# Designing a minibinder against Brachyspira ComFC

A surface that mixes helices with loops, and oily side chains with polar and charged ones, poses a problem of compensation. Covering nonpolar groups releases water, but every polar group buried alongside them needs a new partner. The site considered here, on the predicted amidophosphoribosyltransferase ComFC from Brachyspira, is such a surface.

The target sequence, which may be one domain of the protein: MNNSFTAYKKFSIENISITSLGDLDKELGDELRAFKKNSINFPIKITEKIKNYYSDYVKTNNKKFDIIIYVPSNKNNGVMDFFADYISKEFNIEKYELLKIKKDIKEQKFLETLKERSENIKDAFEIMNYEKLKNKNILLIDDVYASGETIKEIIKIFKRFDFNYNLEILVFCYRNHIFK

The starting design, a helical minibinder of 64 residues: QSALEFLEYVLRNMDDEKILERQLKRLEADDDDDDDDDDDDDAAIKAIIKEIIRRLLRILRAAR

The two are predicted to dock like this:
């Protein structure tokens, strides 16, 4: 079976790979927003792209992910829990809720500048039970990458670990950001 | 129709109490910021799906 996966954007921050599935301002973003509003709308386009991503990953790397972790939402709206559950069941990957929010943070979409967004998420996260990460091939998922301050903050935490791991980051929607 | 696909997802996972509990909690959350976008049919379908999940949870819990 041919697997024709093409990332929307793929790049690295500090040698950690980040793959995106689609444009936040187009149809994939529309589906994500609709899923957040009407929680009975199954996000078929996003979940199909996730399946294609993982099939390509397994084929290309001849290995699977050992664990899945996800970025928590300060609204606790269950969106990331759904996607983590979906991936865990679809691909038989152990799911852990290891990232925790340490402090109140505002939704990044309501902040206008890079400085405001950076200050909002600085030191906002911690990783619990990090023993689960040792020597693991890890998938981290998040719904949106825009300025990237959330992902950059989490990468800082991972870079401080003194043990071996492999980390891949999948974001569903990506927006080219024009903050000053 | 994405609602039918969501019901299919629920049925595919009907033996997993934790997934059903998480989905019911998500569907019961009152965090809709758009009050003019709701369709009466969508609300009715959502109520039916929540009730299906509640009944599945009762069945799972009674079987333990």
């Amino acid at each position: 079976m041919n697997n024709s996966f093409t990332a929307y954007k793929k790049f690295s921050i500090e040698n950690i790979s980040i793959t995106s599935l689609g444009d936040l301002d187009k149809e994939l973003g529309d589906e994500l927003r609709a899923f957040k509003k009407n929680s009975i709308n199954f996000p078929i386009k996003i979940t199909e792209k996730i399946k294609n991503y993982y099939s390509d990953y397994v084929k290309t790397n001849n290995k699977k992910f050992d664990i899945i972790i996800y970025v928590p939402s300060n609204k606790n709206n269950g969106v990331m829990d759904f996607f983590a559950d979906y991936i865990s069941k679809e691909f038989n990957i152990e799911k852990y809720e290891l990232l925790k929010i340490k402090k109140d943070i505002k939704e990044q979409k309501f902040l206008e500048t890079l400085k405001e967004r950076s200050e909002n998420i600085k030191d906002a996260f911690e990783i619990m039970n990090y023993e689960k990460l040792k020597n693991k091939n890890i998938l981290l998922i998040d719904d949106v990458y825009a300025s990237g301050e959330t992902i950059k903050e989490i990468i800082k935490i991972f870079k401080r670990f003194d043990f071996n791991y492999n980390l891949e980051i999948l974001v569903f929607c990506y927006r080219n950001h024009i903050f000053k | 129709q994405s609602a039918l696909e969501f019901l299919e997802y629920v049925l595919r996972n009907m033996d997993d109490e934790k997934i059903l509990e998480r989905q019911l909690k998500r569907l019961e959350a009152d965090d809709d910021d758009d009050d003019d976008d709701d369709d009466d049919d969508d609300a009715a379908i959502k109520a039916i799906i929540k009730e299906i999940i509640r009944r599945l949870l009762r069945i799972l819990r009674a079987a333990r």

All structures and binding effects described here come from computation, not from experiment. Every replacement is in the binder, and each variant is built from and compared with the baseline, meaning the best design so far.

## The binder's helices and a connecting loop

The first variant combines p.Gln23Tyr in helix 2 with p.Asp42Met in helix 3, and computed binding stays about level. Both replacements add nonpolar surface, but neither the starting design nor the variant can be placed reliably on the target, so there are no contacts to interpret. The starting design remains the baseline.

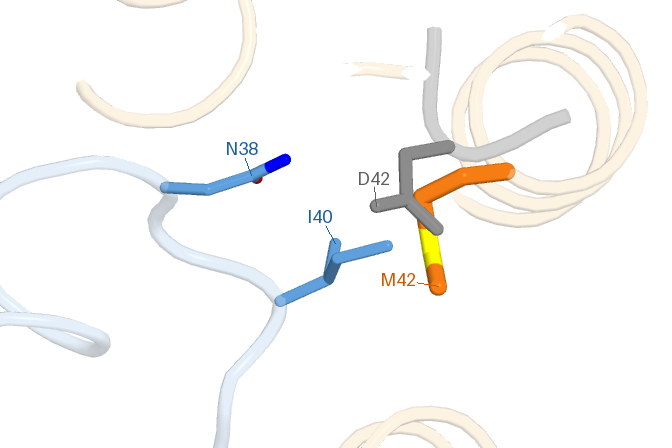
Close-up of p.Asp42Met with target Asn38 and Ile40, showing the old side chain in gray, the new one in orange and target residues in blue. Here and below, any dashes link polar atoms that lie close in one sampled model; a bond that most other predictions lack is treated as absent in the text.

In helix 2, p.Arg26Glu is expected to reduce affinity. It turns a positive side chain into a negative one, but with the binding geometry uncertain before and after, the loss cannot be traced to a partner. The binder keeps Arg26.

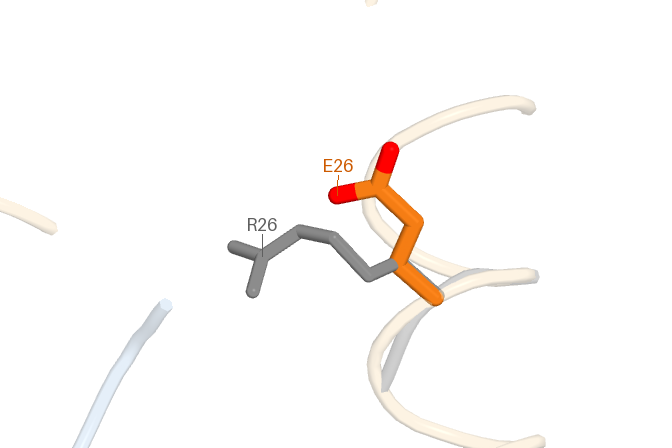
Close-up of p.Arg26Glu, with the old binder laid onto the new pose and no target residue near enough to draw.

With p.Phe6Gly in helix 1, computed binding goes down. Glycine removes an aromatic ring and tends to loosen helices. Either effect could matter, though neither design docks convincingly enough to tell, and binder Phe6 stays.

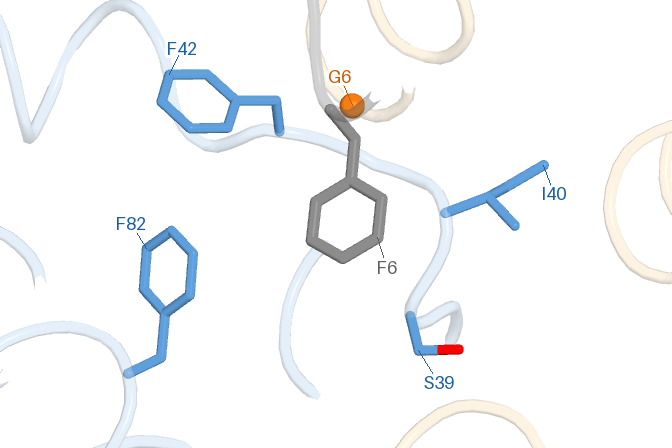
Close-up of p.Phe6Gly with target Ser39, Ile40, Phe42 and Phe82.

The variant carrying p.Arg26His is predicted to bind more weakly and is set aside. Histidine is shorter than arginine and mostly neutral. Together with the glutamate result, this suggests that length or positive charge is useful here, although there is still no dependable geometry to confirm it.

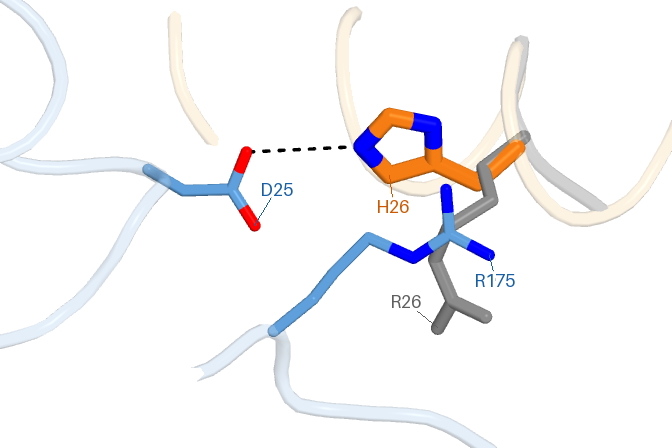
Close-up of p.Arg26His with target Asp25 and Arg175, the old binder laid onto the new pose.

In the loop after helix 1, p.Asp16Asn leaves predicted affinity essentially unchanged. The amide preserves the side chain's size while removing its charge. Placement on the target remains unresolved, and the replacement is not kept.

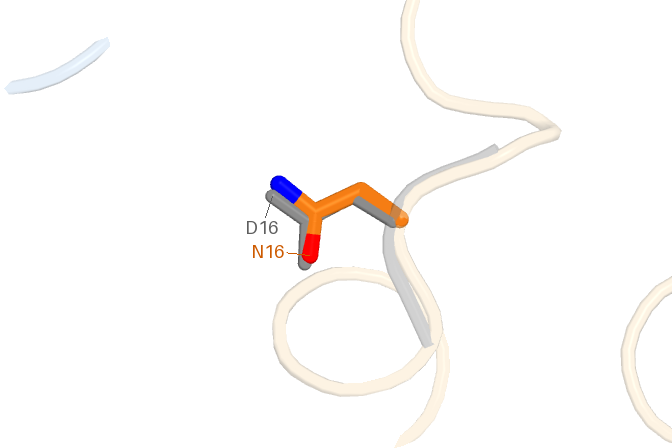
Close-up of p.Asp16Asn, with the old binder laid onto the new pose and no target residue within drawing range.

## Around helix 1 and the binder's N-terminus

Pairing p.Glu5Ala with p.Tyr9Val is computed to be unfavorable. Helix 1 loses a charge and an aromatic ring at once, and without a trustworthy model of the complex neither loss can be singled out. The baseline is still the starting design.

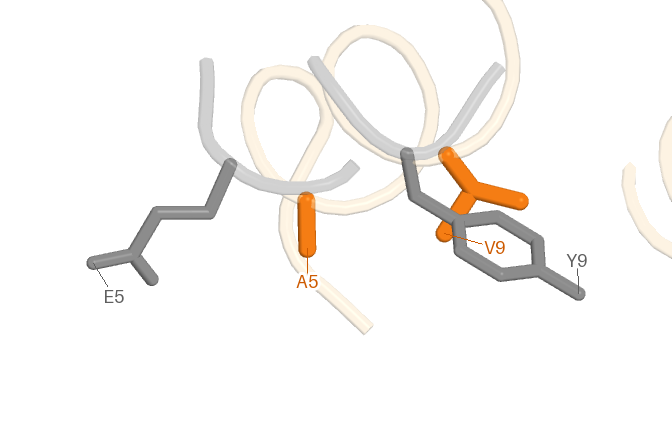
Close-up of p.Tyr9Val and p.Glu5Ala, with the old binder laid onto the new pose and no target residue close enough to show.

The next variant joins p.Ser2Pro in helix 1 to p.Asp42Thr in helix 3, and it is predicted to bind far more tightly. For the first time the binder takes a well-defined position. Its Pro2 rests against target Asn41 and Ile44, while its Thr42 only grazes target Asn38 and Ile40.

Proline is well tolerated in the first turn of a helix, where it restrains the backbone and presents a compact nonpolar ring. The contacts suggest that it contributes more than the threonine, but this variant does not separate them. Both enter the new baseline.

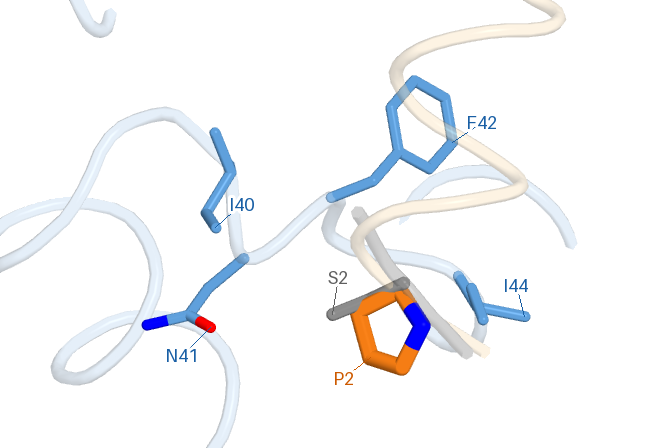
Close-up of p.Ser2Pro with target Ile40, Asn41, Phe42 and Ile44.

On its own, p.Pro2Val is expected to reduce affinity. Valine keeps the contact with target Asn41 but loses the one with target Ile44. Since valine is also nonpolar, the likely advantage of proline lies in its ring shape or backbone restraint. The binder retains Pro2.

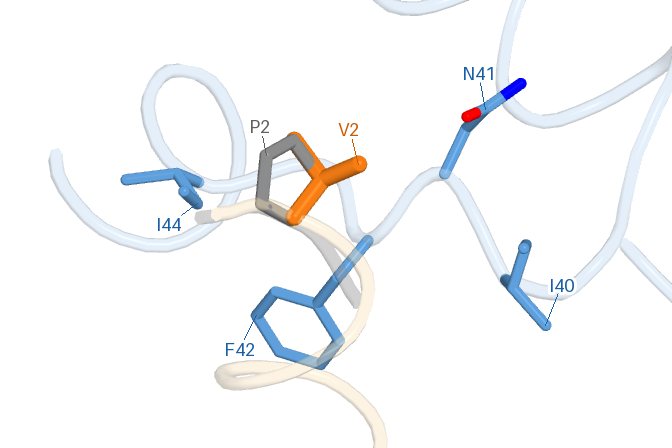
Close-up of p.Pro2Val with target Ile40, Asn41, Phe42 and Ile44.

When p.Pro2Thr accompanies the loop replacement p.Asp38His, computed binding goes down. Binder Thr2 lies against target Asn41 and Phe42, giving up target Ile44. Binder Asp38 has a faint contact with target Asn38, whereas histidine finds no lasting partner. A new hydrogen bond from binder Arg26 to target Ser39 does not make up the difference, and the pair is dropped.

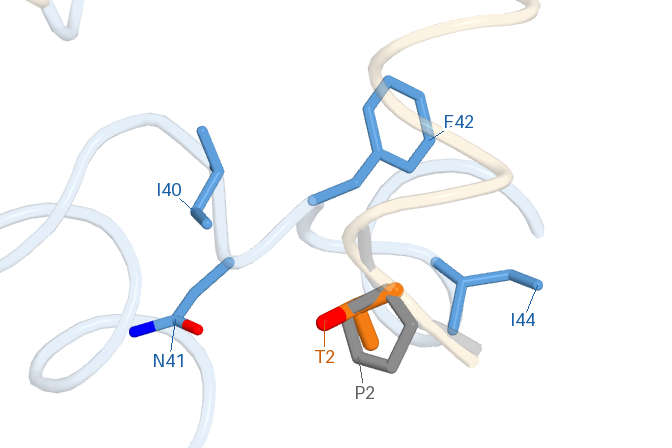
Close-up of p.Pro2Thr with target Ile40, Asn41, Phe42 and Ile44.

A variant with p.Pro2Ala and p.Asn13His, both in helix 1, is predicted to bind more weakly. Binder His13 settles against target Lys89, which the asparagine only brushes, but binder Ala2 reaches target Asn41 alone. The recurring loss of target Ile44 is a plausible cause, though the histidine may also contribute. The baseline stands.

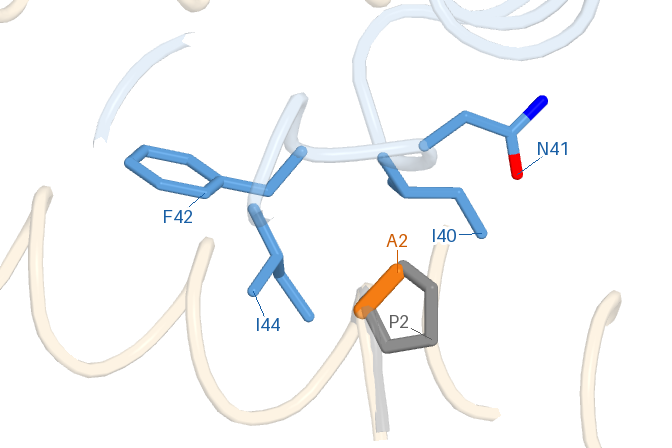
Close-up of p.Pro2Ala with target Ile40, Asn41, Phe42 and Ile44.

## Helix 2 and its neighboring helices

Together, p.Arg26Lys and p.Asp30Met in helix 2 are computed to be strongly unfavorable. In the baseline, binder Arg26 hydrogen-bonds to the backbone of target Phe35 and Asn77 and lies along target Phe35, Ser39 and Gly78, while its own backbone bonds to target Ser39. Binder Asp30 sits against target Asn38 and Ser39, hydrogen-bonding to both the backbone and side chain of that serine.

The variant no longer docks reliably and is discarded. Lysine keeps the charge but lacks arginine's flat array of hydrogen-bond donors, and methionine cannot stand in for a carboxylate. Disruption of this polar network probably explains the loss, with each replacement's share unknown.

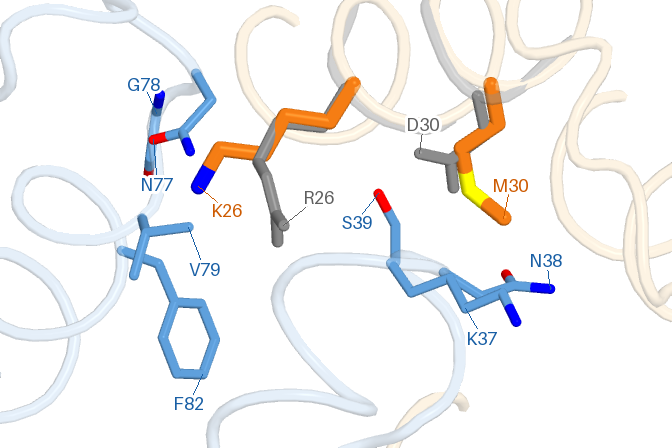
Close-up of p.Arg26Lys and p.Asp30Met, the variant laid onto the earlier design's pose, with target residues including Asn38, Ser39, Asn77 and Gly78.

With p.Pro2Ser in helix 1 and p.Ile49Val in helix 3, computed binding goes down sharply. The restored serine meets target Asn41 but misses target Ile44. Binder Ile49 just reaches target Ile40, and the shorter valine holds no persistent contact. Both replacements thin the nonpolar interface, so both may contribute, and neither is kept.

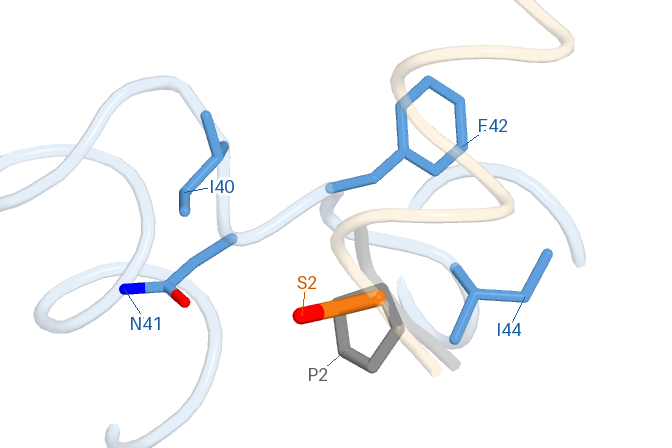
Close-up of p.Pro2Ser with target Ile40, Asn41, Phe42 and Ile44.

Combining p.Pro2Glu with p.Asn13His is expected to reduce affinity greatly. The baseline's contacts from these positions to target Asn41, Ile44 and Lys89 give way to an uncertain placement. The same histidine accompanies alanine in a milder loss, which suggests that glutamate is the poorer substitute for proline, perhaps because it brings a charge beside target Ile44. The baseline is unchanged.

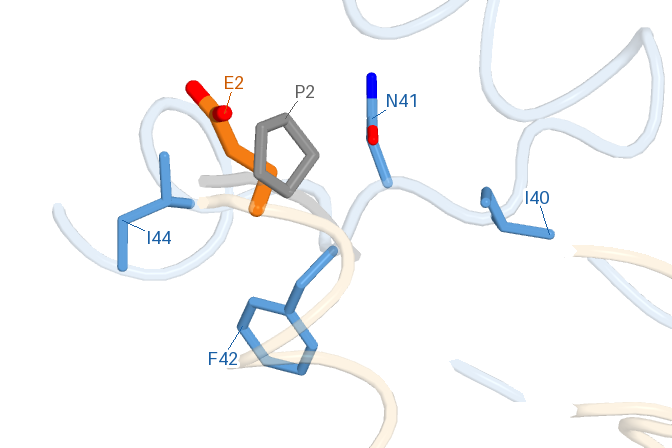
Close-up of p.Pro2Glu with target Ile40, Asn41, Phe42 and Ile44.

The helix 2 variant with p.Arg22Asp and p.Leu27Thr is predicted to bind far more weakly. Binder Arg22 forms a salt bridge with target Asp85, despite lying near the positive target Lys95. Aspartate instead confronts target Asp85 with a like charge. Binder Leu27 leans on target Ser39, whereas threonine only skims target Ser39 and Ile40.

Elsewhere, binder Pro2 loses its packing with target Ile44, as does binder Lys46 with target Asn38. Repulsion and reduced packing may together shift the whole binder. Neither replacement is carried forward.

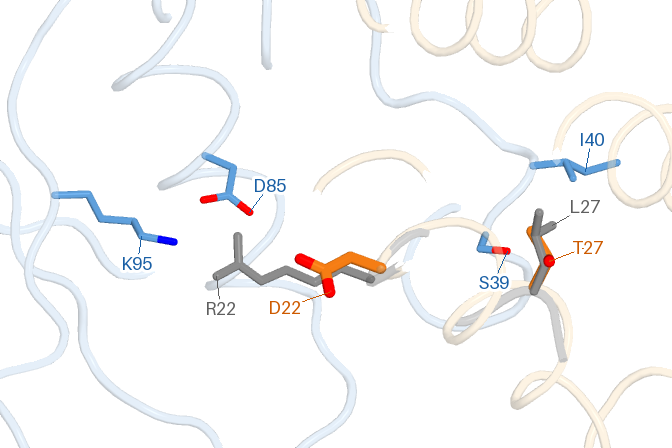
Close-up of p.Arg22Asp and p.Leu27Thr with target Ser39, Ile40, Asp85 and Lys95.

## Along the target's Asn38 to Ile44 segment

Near the N-terminus, p.Gln1Ser with p.Glu5Ala is expected to enhance affinity. Binder residue 1 is in marginal contact with target Ile44 either way, and binder Ala5 lies against target Phe42 and Ile44 just as the glutamate does. Binder Lys46 also gains a hydrogen bond to target Asn38.

Alanine favors helices and may avoid the cost of holding a carboxylate against nonpolar groups, although the serine's part is not isolated. The earlier loss involving p.Glu5Ala comes with p.Tyr9Val and a different baseline, so it need not conflict with this reading. Binder Ser1 and Ala5 both join the baseline.

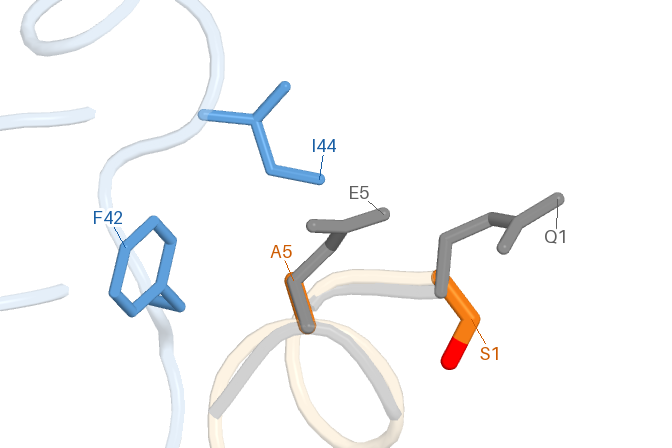
Close-up of p.Glu5Ala and p.Gln1Ser with target Phe42 and Ile44.

Introducing p.Asp38Pro in the loop and p.Lys46Arg in helix 3 makes little difference to computed binding. Both positions lose their hydrogen bonds to target Asn38. The proline has no stable contact, while the arginine stays against target Ile40. Meanwhile, binder Ala3 gains a backbone-to-backbone hydrogen bond with target Ile40, and binder Arg26 bonds to target Ser39 through its side chain instead of its backbone. Gains and losses may cancel, and the baseline stays.

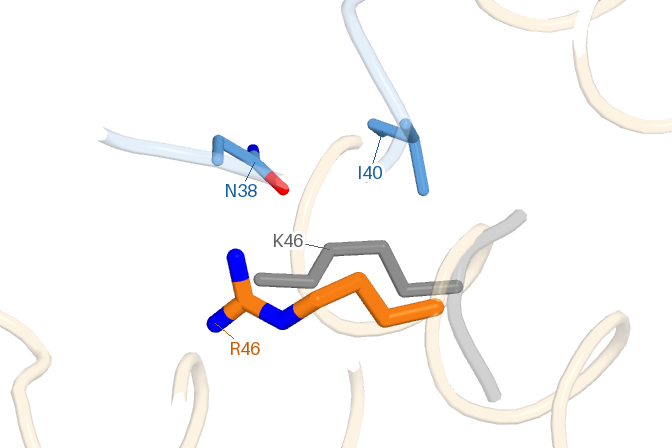
Close-up of p.Lys46Arg with target Asn38 and Ile40.

With p.Leu27Ile alone, the binder is predicted to bind more tightly. This helix 2 side chain moves its contact from target Ser39 to target Ile40. Binder Pro2 gains a backbone-to-backbone hydrogen bond with target Phe42, while binder Asp38 loses its bond to target Asn38. Moving the branch point apparently gives an oily side chain an oily partner, a role the smaller, polar threonine would fill poorly. Binder Ile27 is carried forward.

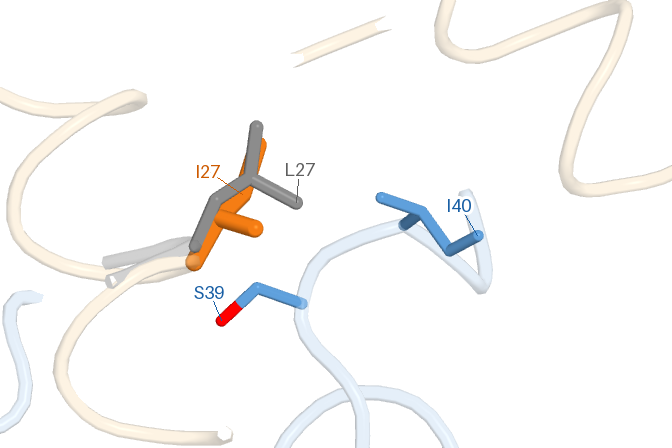
Close-up of p.Leu27Ile with target Ser39 and Ile40.

The combination of p.Arg26Glu in helix 2 and p.Ile45Lys in helix 3 is computed to be highly unfavorable. Glutamate loses arginine's packing against target Phe35 and the hydrogen bonds with target Ser39 and Asn77, keeping only glancing contact with target Ser39 and Gly78. Lysine hardly engages target Ile40, which binder Ile45 covers.

Binder Pro2 also loses its bond to target Phe42, and binder Ile19 leaves target Asp85. A new salt bridge from binder Arg22 to target Asp81 does not compensate, nor do hydrogen bonds from the binder's Ile27 backbone to target Ser39 and from binder Asp38 to target Asn38. The polar network and the nonpolar packing probably both suffer, and the variant is rejected.

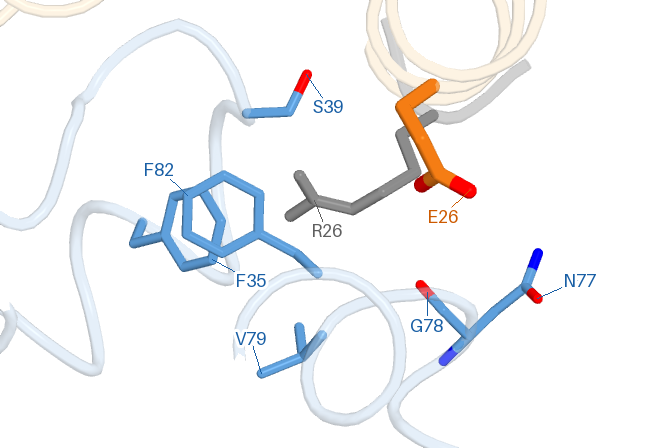
Close-up of p.Arg26Glu with target Phe35, Ser39, Asn77, Gly78, Val79 and Phe82.

## The interface as a whole

The best design overall carries p.Gln1Ser, p.Ser2Pro, p.Glu5Ala, p.Leu27Ile and p.Asp42Thr. It has a confidently modelled interface and is predicted to bind far more tightly than the starting design.

Its sequence: SPALAFLEYVLRNMDDEKILERQLKRIEADDDDDDDDDDDDTAAIKAIIKEIIRRLLRILRAAR

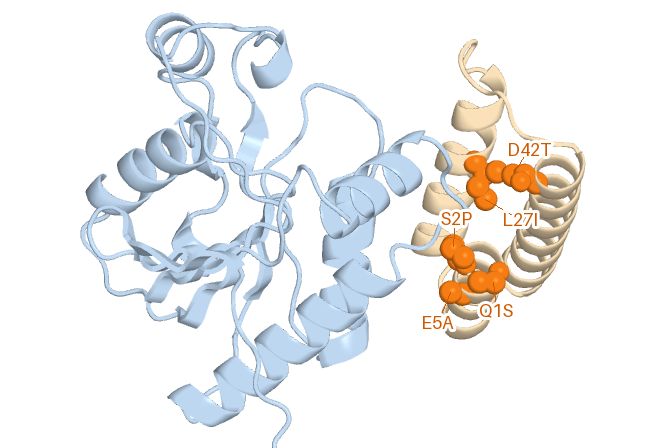
The whole final complex, with the target in pale blue, the binder in pale orange and side chains that differ from the start as orange spheres.

The predictions favor a binder that covers the target's Ile40, Phe42 and Ile44 with well-fitted nonpolar groups. The clearest preferences are proline at binder position 2, where no alternative tried is seen to reach target Ile44, and isoleucine at position 27 against target Ile40. Binder Ala5, Phe6, Tyr9, Ile45 and Ile49 complete this surface, with the tyrosine extending to target Phe82 and Tyr86, although their individual contributions are less certain.

For the polar part of the site, the predictions favor arginine at binder position 26, reaching the backbone of target Asn77, and aspartate at position 30, bonding to target Ser39. Salt bridges pair binder Arg22 with target Asp85, binder Asp16 with target Lys89, and binder Asp37 with target Lys37, though none is tested alone in a well-defined complex. Hydrogen bonds to target Asn38 appear more negotiable.

The predictions argue against replacing binder Pro2 or Arg26, or stripping the ring from binder Phe6. On the less direct evidence of paired replacements, they also discourage giving up binder Asp30, placing an acid opposite target Asp85, and putting shorter or charged side chains against the target's Ile40 and Ile44.